Mutating a minibinder against YolD-like protein

The binder covers a mixed surface of YolD-like protein: a positively charged loop, a helix bearing glutamates, a hydrophobic patch, and a stretch presenting serine and arginines. No binding was measured, so all structures and outcomes here are computed predictions.

Target sequence: MAKAKVAKRPTRDEFELEELGNQLVDAKNEDSEILLTVWGRSEQVRGVIVNMDSRTRLVHVQDAEVLNKVPFMDIMRVDYPRD

Starting binder, 94 residues: DEEEEEEAERREELAAAFVLIKVIFYSNGNAERYPEVFDELFELRDEARRVSDEDIDFLIEVAERLLDVIDESEEVVERAIREFIREIRRRLRQ

A model of the two together, with the target as the first chain:
Amino acid sequence: MAKAKVAKRPTRDEFELEELGNQLVDAKNEDSEILLTVWGRSEQVRGVIVNMDSRTRLVHVQDAEVLNKVPFMDIMRVDYPRD
Amino acid sequence: DEEEEEEAERREELAAAFVLIKVIFYSNGNAERYPEVFDELFELRDEARRVSDEDIDFLIEVAERLLDVIDESEEVVERAIREFIREIRRRLRQ
Repeated sequence: MAKAKVAKRPTRDEFELEELGNQLVDAKNEDSEILLTVWGRSEQVRGVIVNMDSRTRLVHVQDAEVLNKVPFMDIMRVDYPRD
Repeated sequence: DEEEEEEAERREELAAAFVLIKVIFYSNGNAERYPEVFDELFELRDEARRVSDEDIDFLIEVAERLLDVIDESEEVVERAIREFIREIRRRLRQ
């Protein structure tokens, strides 16, 4: 089965990455529910950040009984759910 | 140009490593344990992005070593941070 060509993740500048990092820290420290836009995934990842694993570089997002592990570099946008 | 794109990707990777180090430190409480060396490292962040293209891969490797040990003992973590600081400064002198 031939695979479709994978689009390259857009390169972010230092300001974009720093803002993203600050949002993640704030969300974790506040125990806030967030929505993550993740490169290569059609659906956003929703939940509360419960861990950031340095060895795997994965952010652990808990939604009820579902734990999603998301590579930090693939997180493109952090939003707060309102509706 | 593929070479320019690869260089931009490497610089993004270094910037992301700094962000990830910061995020993990504040999330795991380590920033309070090593405030002086952590502050010193991040004062160098803007300068580190000005290192030469040939040095960028080395700095990424050093940053990744810090990430691999960031949850180890206090002595190991502080040594890794100081190594990163030292390598940034050495490369900027060129």

The binder's first helix supplies most of the interface, assisted by the second and third. Each candidate adds mutations to the parent sequence, meaning the best binder so far, and replaces it only by improving on it.

Is predicted binding to the target lower or higher after Glu12Lys/Ile24Thr?

Lower. In the first helix, Glu12 forms a salt bridge and a backbone hydrogen bond with target Arg12 and rests against target Thr11 and Met73. Lysine keeps only the Thr11 contact, whereas threonine at 24 meets target Ser54 as isoleucine does. Position 12 is therefore the likelier cause.

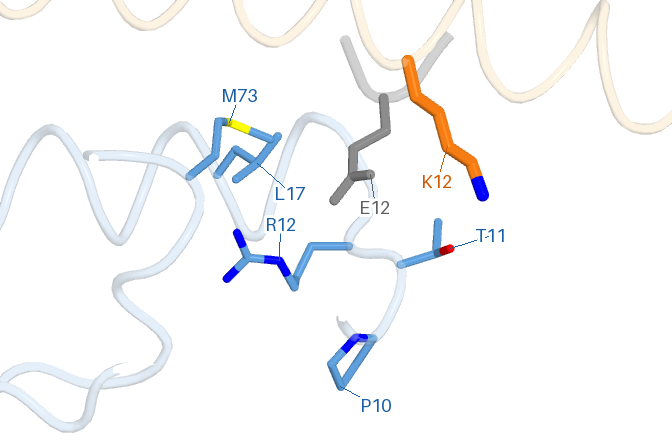
Glu12Lys is shown with the old side chain gray, the new one orange, and target residues including Thr11, Arg12 and Met73 blue. Here and below, any dashes link polar atoms that lie close in one sampled model; the discussion ignores those that don't recur across predictions.

Does Ala15Ile/Leu44Tyr favour or disfavour binding?

It disfavours binding in the model. Ala15, in the first helix, lies against target Glu14, and isoleucine also reaches target Leu17. Position 44, in the second helix, has no lasting target contact either way. The contacts leave the decline unexplained.

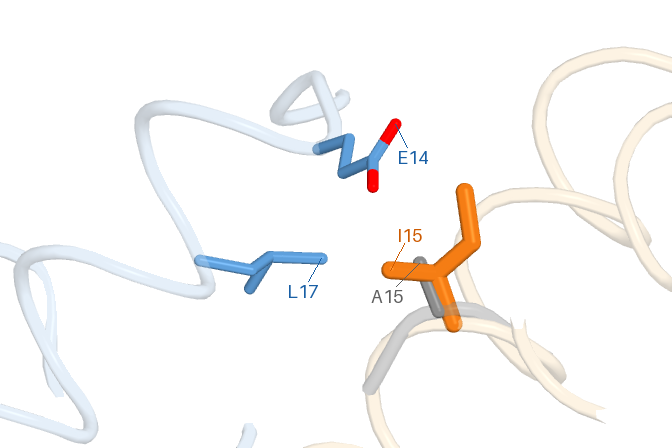
Ala15Ile appears beside target Glu14 and Leu17.

Is the Tyr26Phe/Ser27Trp candidate a stronger binder than the parent sequence?

No, it is predicted to be equivalent and is set aside. These first-helix positions only graze the target in the parent. Phe26 now settles against target Val25, and Trp27 against target Lys28 and Val50, but the added packing brings no net benefit.

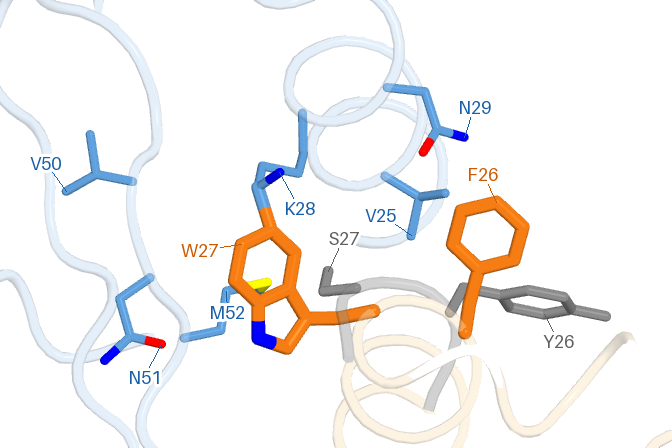
Tyr26Phe/Ser27Trp appears with target residues including Val25, Lys28 and Val50.

Could you tell me whether Ala16Gly/Glu61Arg improves affinity?

Yes, predicted affinity improves, and both mutations enter the parent sequence. Ala16, in the first helix, presses on target Met73, while glycine merely brushes target Leu17, Phe72 and Met73. Position 61, in the third helix, holds no steady target contact before or after. The contacts do not explain the gain, and neither mutation can be credited alone.

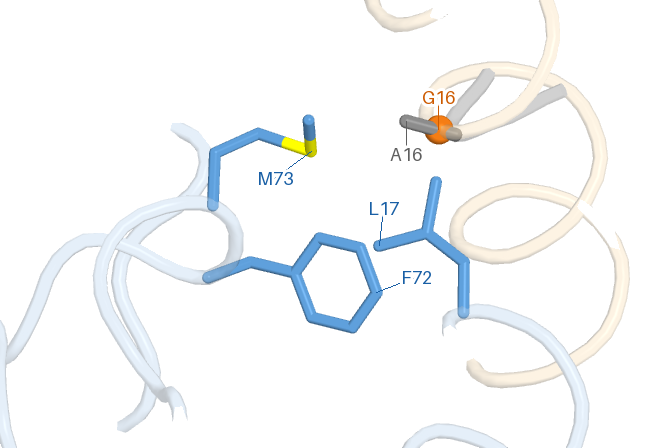
Ala16Gly is shown near target Leu17, Phe72 and Met73.

Does the Glu64Val/Leu67Val candidate gain or lose affinity?

It loses predicted affinity. Both third-helix positions still touch target Arg57, and position 67 keeps its packing and backbone hydrogen bond with target Ser54. Elsewhere, binder Glu12 loses its salt bridge to target Arg9, and binder Asp68 its backbone bond to target Arg55. Valine is a poor helix former, so adding two might shift the helix.

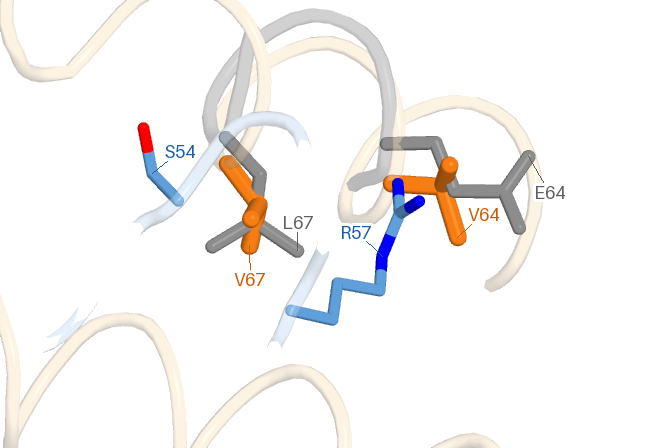
Glu64Val/Leu67Val appears beside target Ser54 and Arg57.

Would Glu12Asn/Leu67Asn bind more weakly than the parent sequence, or more strongly?

Far more weakly, the prediction says. Asn12 retains the hydrogen bond to target Arg12's backbone but, being neutral, gives up the salt bridges to target Arg9 and Arg12. It also leaves target Met73. Asn67 hydrogen-bonds to target Ser54 without leucine's packing on Ser54 and Arg57. Lost charge pairing and lost packing probably both contribute.

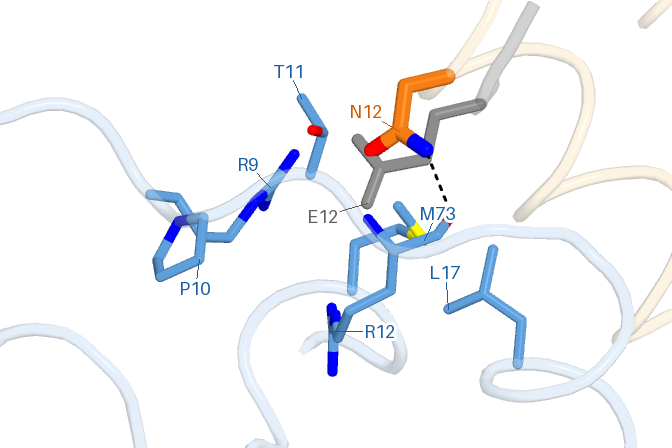
Glu12Asn is shown with target residues including Arg9, Thr11, Arg12 and Met73.

Is binding lower or higher after Ser27Arg/Glu72Phe?

Lower, as computed. Arg27 trades serine's contact with target Lys28 for hydrogen bonds to target Asn51 and the backbone of Met52. In a binder loop, replacing Glu72 removes a salt bridge to target Arg55, and the phenylalanine finds no stable partner. These losses may outweigh the new bonds.

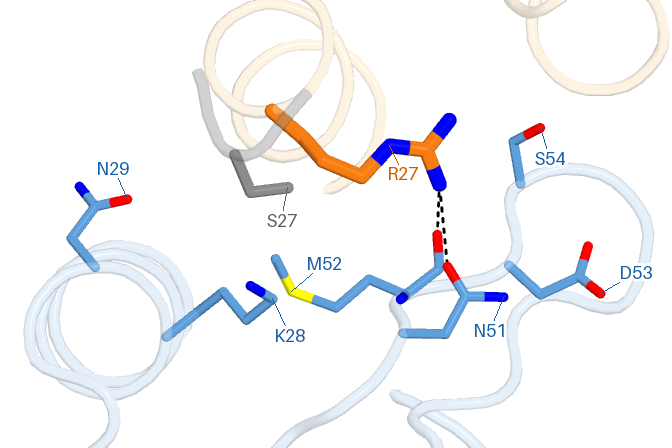
Ser27Arg appears with target residues including Lys28, Asn51 and Met52.

Does Glu2Gln/Glu12Asp favour or disfavour binding?

It strongly disfavours predicted binding. Position 2, early in the first helix, has no regular target contact in either form, which points to position 12. Aspartate preserves the charge but is one methylene shorter, and of glutamate's target partners it keeps only Thr11. Reach evidently matters as well as charge.

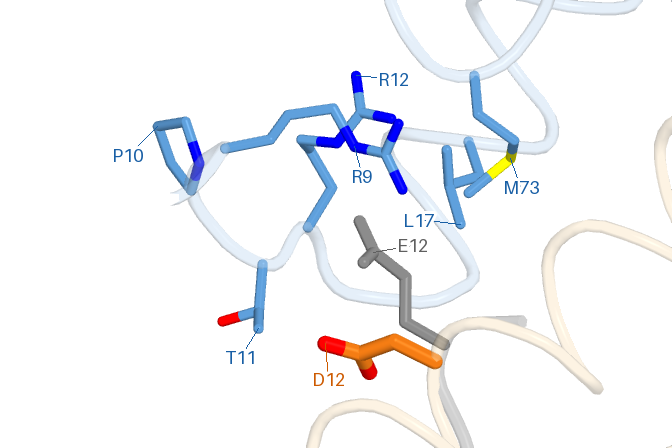
Glu12Asp is shown with target residues including Arg9, Thr11 and Arg12.

Is Glu9Asn/Ala15Lys a stronger binder than the parent sequence?

No, it is predicted to be weaker. The salt bridge from first-helix Glu9 to target Lys8 disappears. Lys15 loses alanine's fit against target Glu14 and only skims target Arg12, Asp13 and Leu17. Either loss could be responsible, and both mutations make the binder more positive beside a basic target loop.

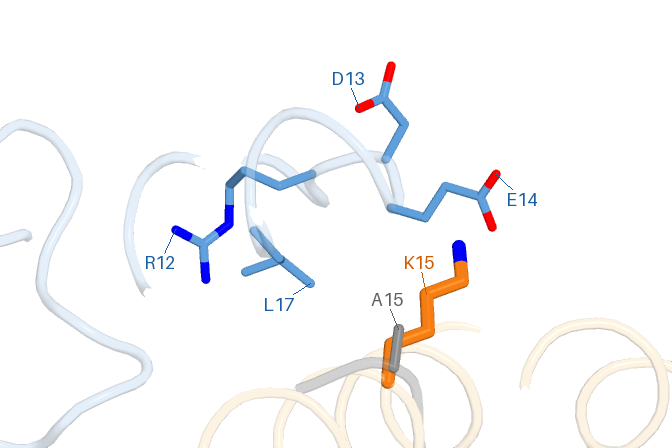
Ala15Lys appears near target Arg12, Asp13, Glu14 and Leu17.

Could you say whether Leu20Arg/Asp46His improves affinity?

No, predicted affinity is steady, so the parent stays. In the first helix, Arg20 preserves leucine's packing against target Arg57 and Phe72 and bonds to target Ser54's backbone, but brings like charge near Arg57. In the second helix, His46 removes a negative charge near target Glu14 and touches target Phe15. Binder Glu72 loses its salt bridge to target Arg55. Gains and costs may cancel.

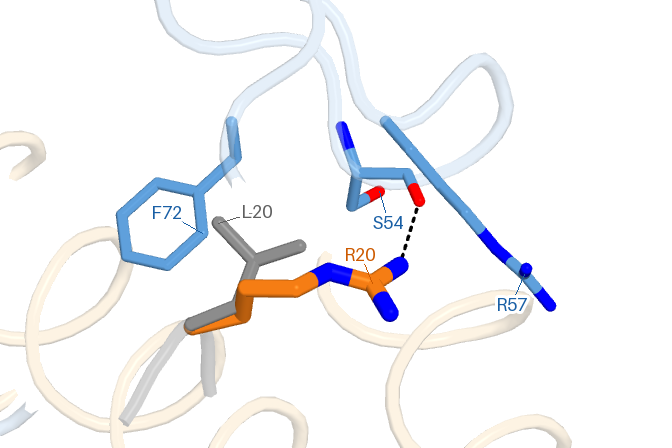
Leu20Arg is shown with target Ser54, Arg57 and Phe72.

Does Arg45Tyr/Leu67Trp gain or lose affinity?

It loses a great deal in the model. Tyrosine cannot replace the salt bridge from second-helix Arg45 to target Glu18, and hardly meets target Glu14. Trp67 keeps leucine's partners, yet binder Asp68 and Glu72 both lose their bonds to target Arg55. The missing charge and the bulkier ring are both plausible causes.

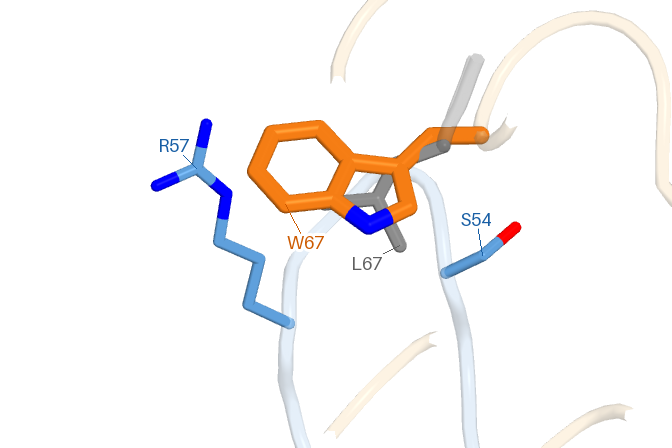
Leu67Trp appears beside target Ser54 and Arg57.

Would Ser27Thr/Gly29Pro bind more weakly than the parent sequence, or more strongly?

More strongly, by prediction, and the pair is carried forward. Threonine keeps serine's contact with target Lys28 and, with an extra methyl group, reaches target Val25. Binder Tyr26 also gains packing on Val25 and a backbone hydrogen bond to target Asn29. Pro29, like glycine, has no steady target contact but may stiffen the loop after the first helix. Their contributions cannot be separated.

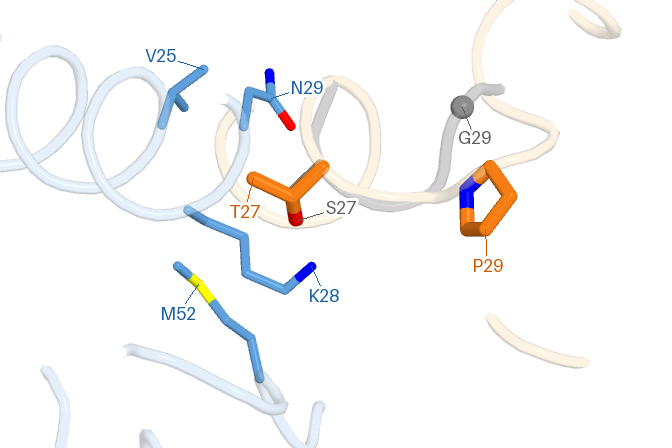
Ser27Thr/Gly29Pro is shown with target Val25, Lys28, Asn29 and Met52.

Is binding lower or higher after Tyr26Leu/Leu67Tyr?

Lower, in the model. Leu26 preserves tyrosine's contacts with target Val25 and Asn29. Tyr67 leans on target Ser54 but loses the backbone bond to it and the packing on target Arg57. Salt bridges from binder Asp68 and Asp71 to target Arg57 and Arg55 also vanish, suggesting that the ring disturbs this region.

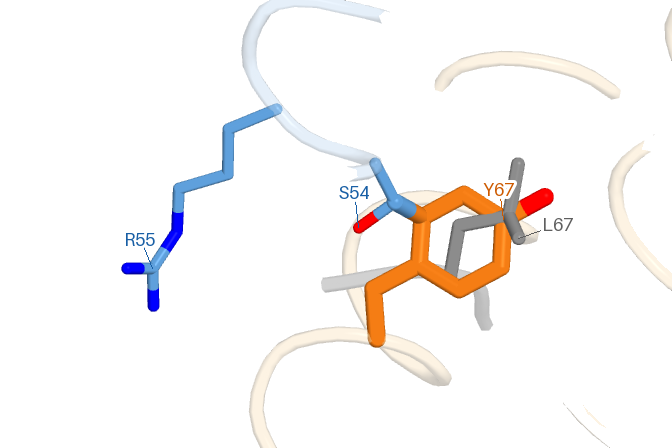
Leu67Tyr appears near target Ser54 and Arg55, with the old binder laid onto the new pose.

Does Glu12Leu/Glu64Pro favour or disfavour binding?

It heavily disfavours computed binding. Leu12 nestles against target Arg12, Leu17 and Met73, but cannot supply glutamate's salt bridges or hydrogen bond. Pro64 exchanges a salt bridge with target Arg57 for contact with target Ser54 and Arg55, and may distort the third helix. The new packing seems a poor substitute for the polar bonds.

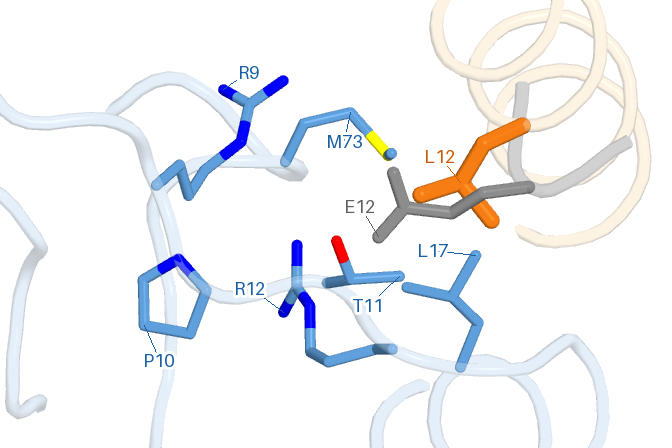
Glu12Leu is shown with target residues including Arg9, Arg12, Leu17 and Met73.

Is Glu9Tyr/Leu67Ile a stronger binder than the parent sequence?

No, it is modelled as equivalent and is not kept. Tyr9 surrenders the salt bridge to target Lys8 but lies along target Lys8, Arg9 and Thr11 and bonds to Arg9's backbone, which may compensate. Ile67, as large and nonpolar as leucine, retains the contacts with target Ser54 and Arg57.

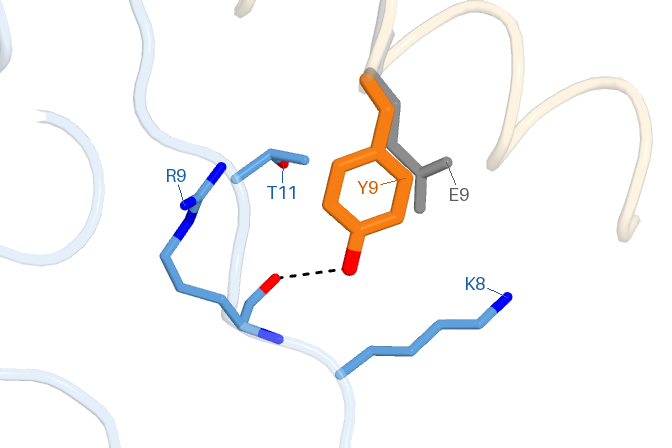
Glu9Tyr appears beside target Lys8, Arg9 and Thr11.

Could you tell me whether Leu20Lys/Ile24Thr improves affinity?

No, predicted affinity holds level, and the parent is unchanged. Lys20 keeps leucine's contacts with target Arg57 and Phe72 and adds target Met73, perhaps offset by repulsion from Arg57. Thr24 still meets target Ser54. Its apparent tolerance here supports blaming position 12 for the Glu12Lys/Ile24Thr result.

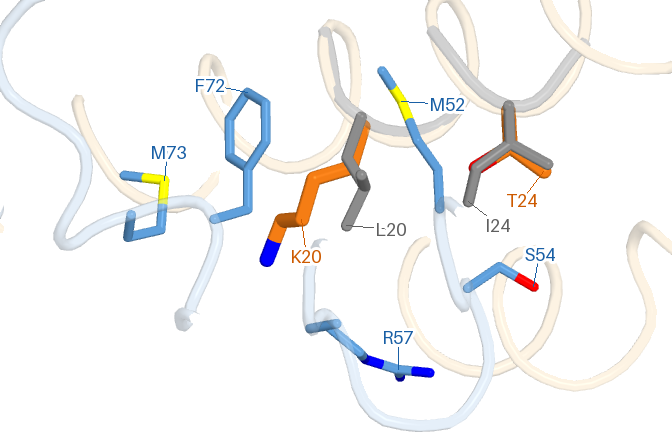
Leu20Lys/Ile24Thr is shown with target Met52, Ser54, Arg57, Phe72 and Met73.

Does Leu20Trp/Asp68Ala gain or lose affinity?

It gains predicted affinity and becomes the parent sequence. Where leucine touches target Arg57 and Phe72, tryptophan also covers target Met52, Ser54 and Val59 and hydrogen-bonds to Ser54's backbone. Third-helix Ala68 loses aspartate's salt bridge to target Arg57 but keeps the backbone bond to target Arg55. A broad ring filling a largely hydrophobic patch is a plausible explanation, although neither mutation is tested alone.

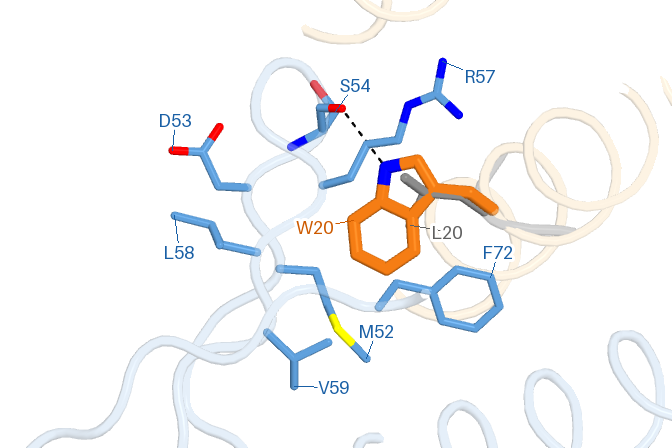
Leu20Trp appears with target residues including Met52, Ser54, Arg57, Val59 and Phe72.

Would Ala15Ile/Ile56Leu bind more weakly than the parent sequence, or more strongly?

It is expected to bind more weakly. Ile15 again adds target Leu17 to alanine's contact with Glu14, while third-helix position 56 has no persistent target contact either way. Binder Ala68 loses its backbone bond to target Arg55. Ala15Ile has now fared worse with different companions, suggesting that extra bulk fits poorly here.

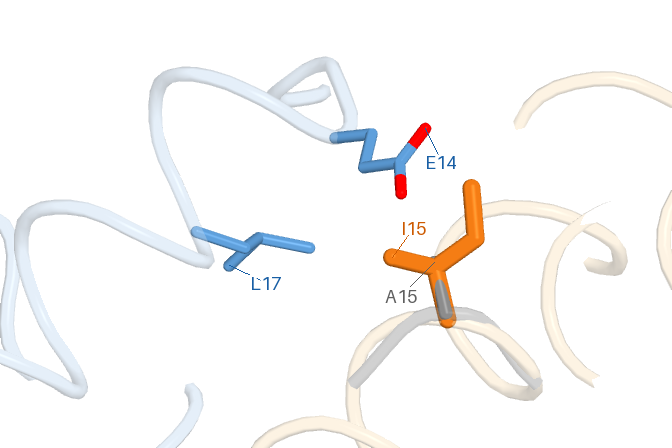
Ala15Ile is shown beside target Glu14 and Leu17.

The best design overall carries Ala16Gly/Leu20Trp/Ser27Thr/Gly29Pro/Glu61Arg/Asp68Ala. It is predicted to bind far better than the starting binder, with a confidently modelled interface.

Final sequence: DEEEEEEAERREELAGAFVWIKVIFYTNPNAERYPEVFDELFELRDEARRVSDEDIDFLIRVAERLLAVIDESEEVVERAIREFIREIRRRLRQ

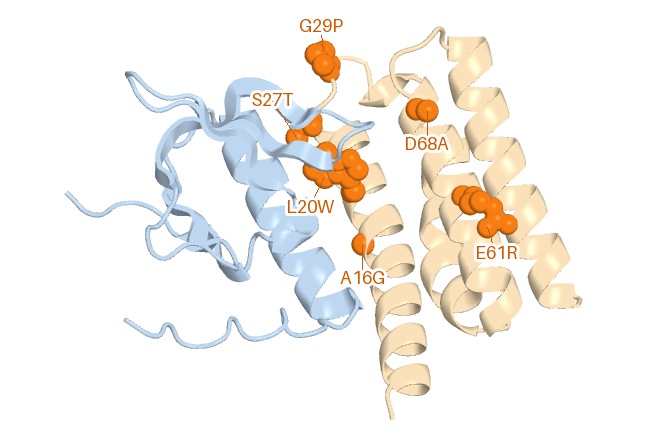
The whole final complex shows the target pale blue, the binder pale orange, and side chains that differ from the start as orange spheres.

The predictions favour acidic binder residues facing the target's basic loop. Glu5 and Glu9 pair with target Lys8, and position 12 appears to need both the length and charge of glutamate to hold target Arg9 and Arg12. Opposite target Glu14 and Glu18, the favoured design keeps the basic residues Lys22, Arg45 and Arg49.

Along the binder's first helix, they favour small residues at 15 and 16, nonpolar packing from Val19, Val23 and Ile24, and tryptophan at 20. Tyr26 and Thr27 cover target Val25, with binder Pro29 following. In the third helix, leucine or isoleucine suits position 67, beside target Ser54.

Because the mutations come in pairs, preferences at single positions remain inferences. With that caution, the predictions argue against replacing binder Glu12, enlarging Ala15, removing the charge of Arg45, putting valine or proline at 64, or using smaller, polar or aromatic side chains at 67.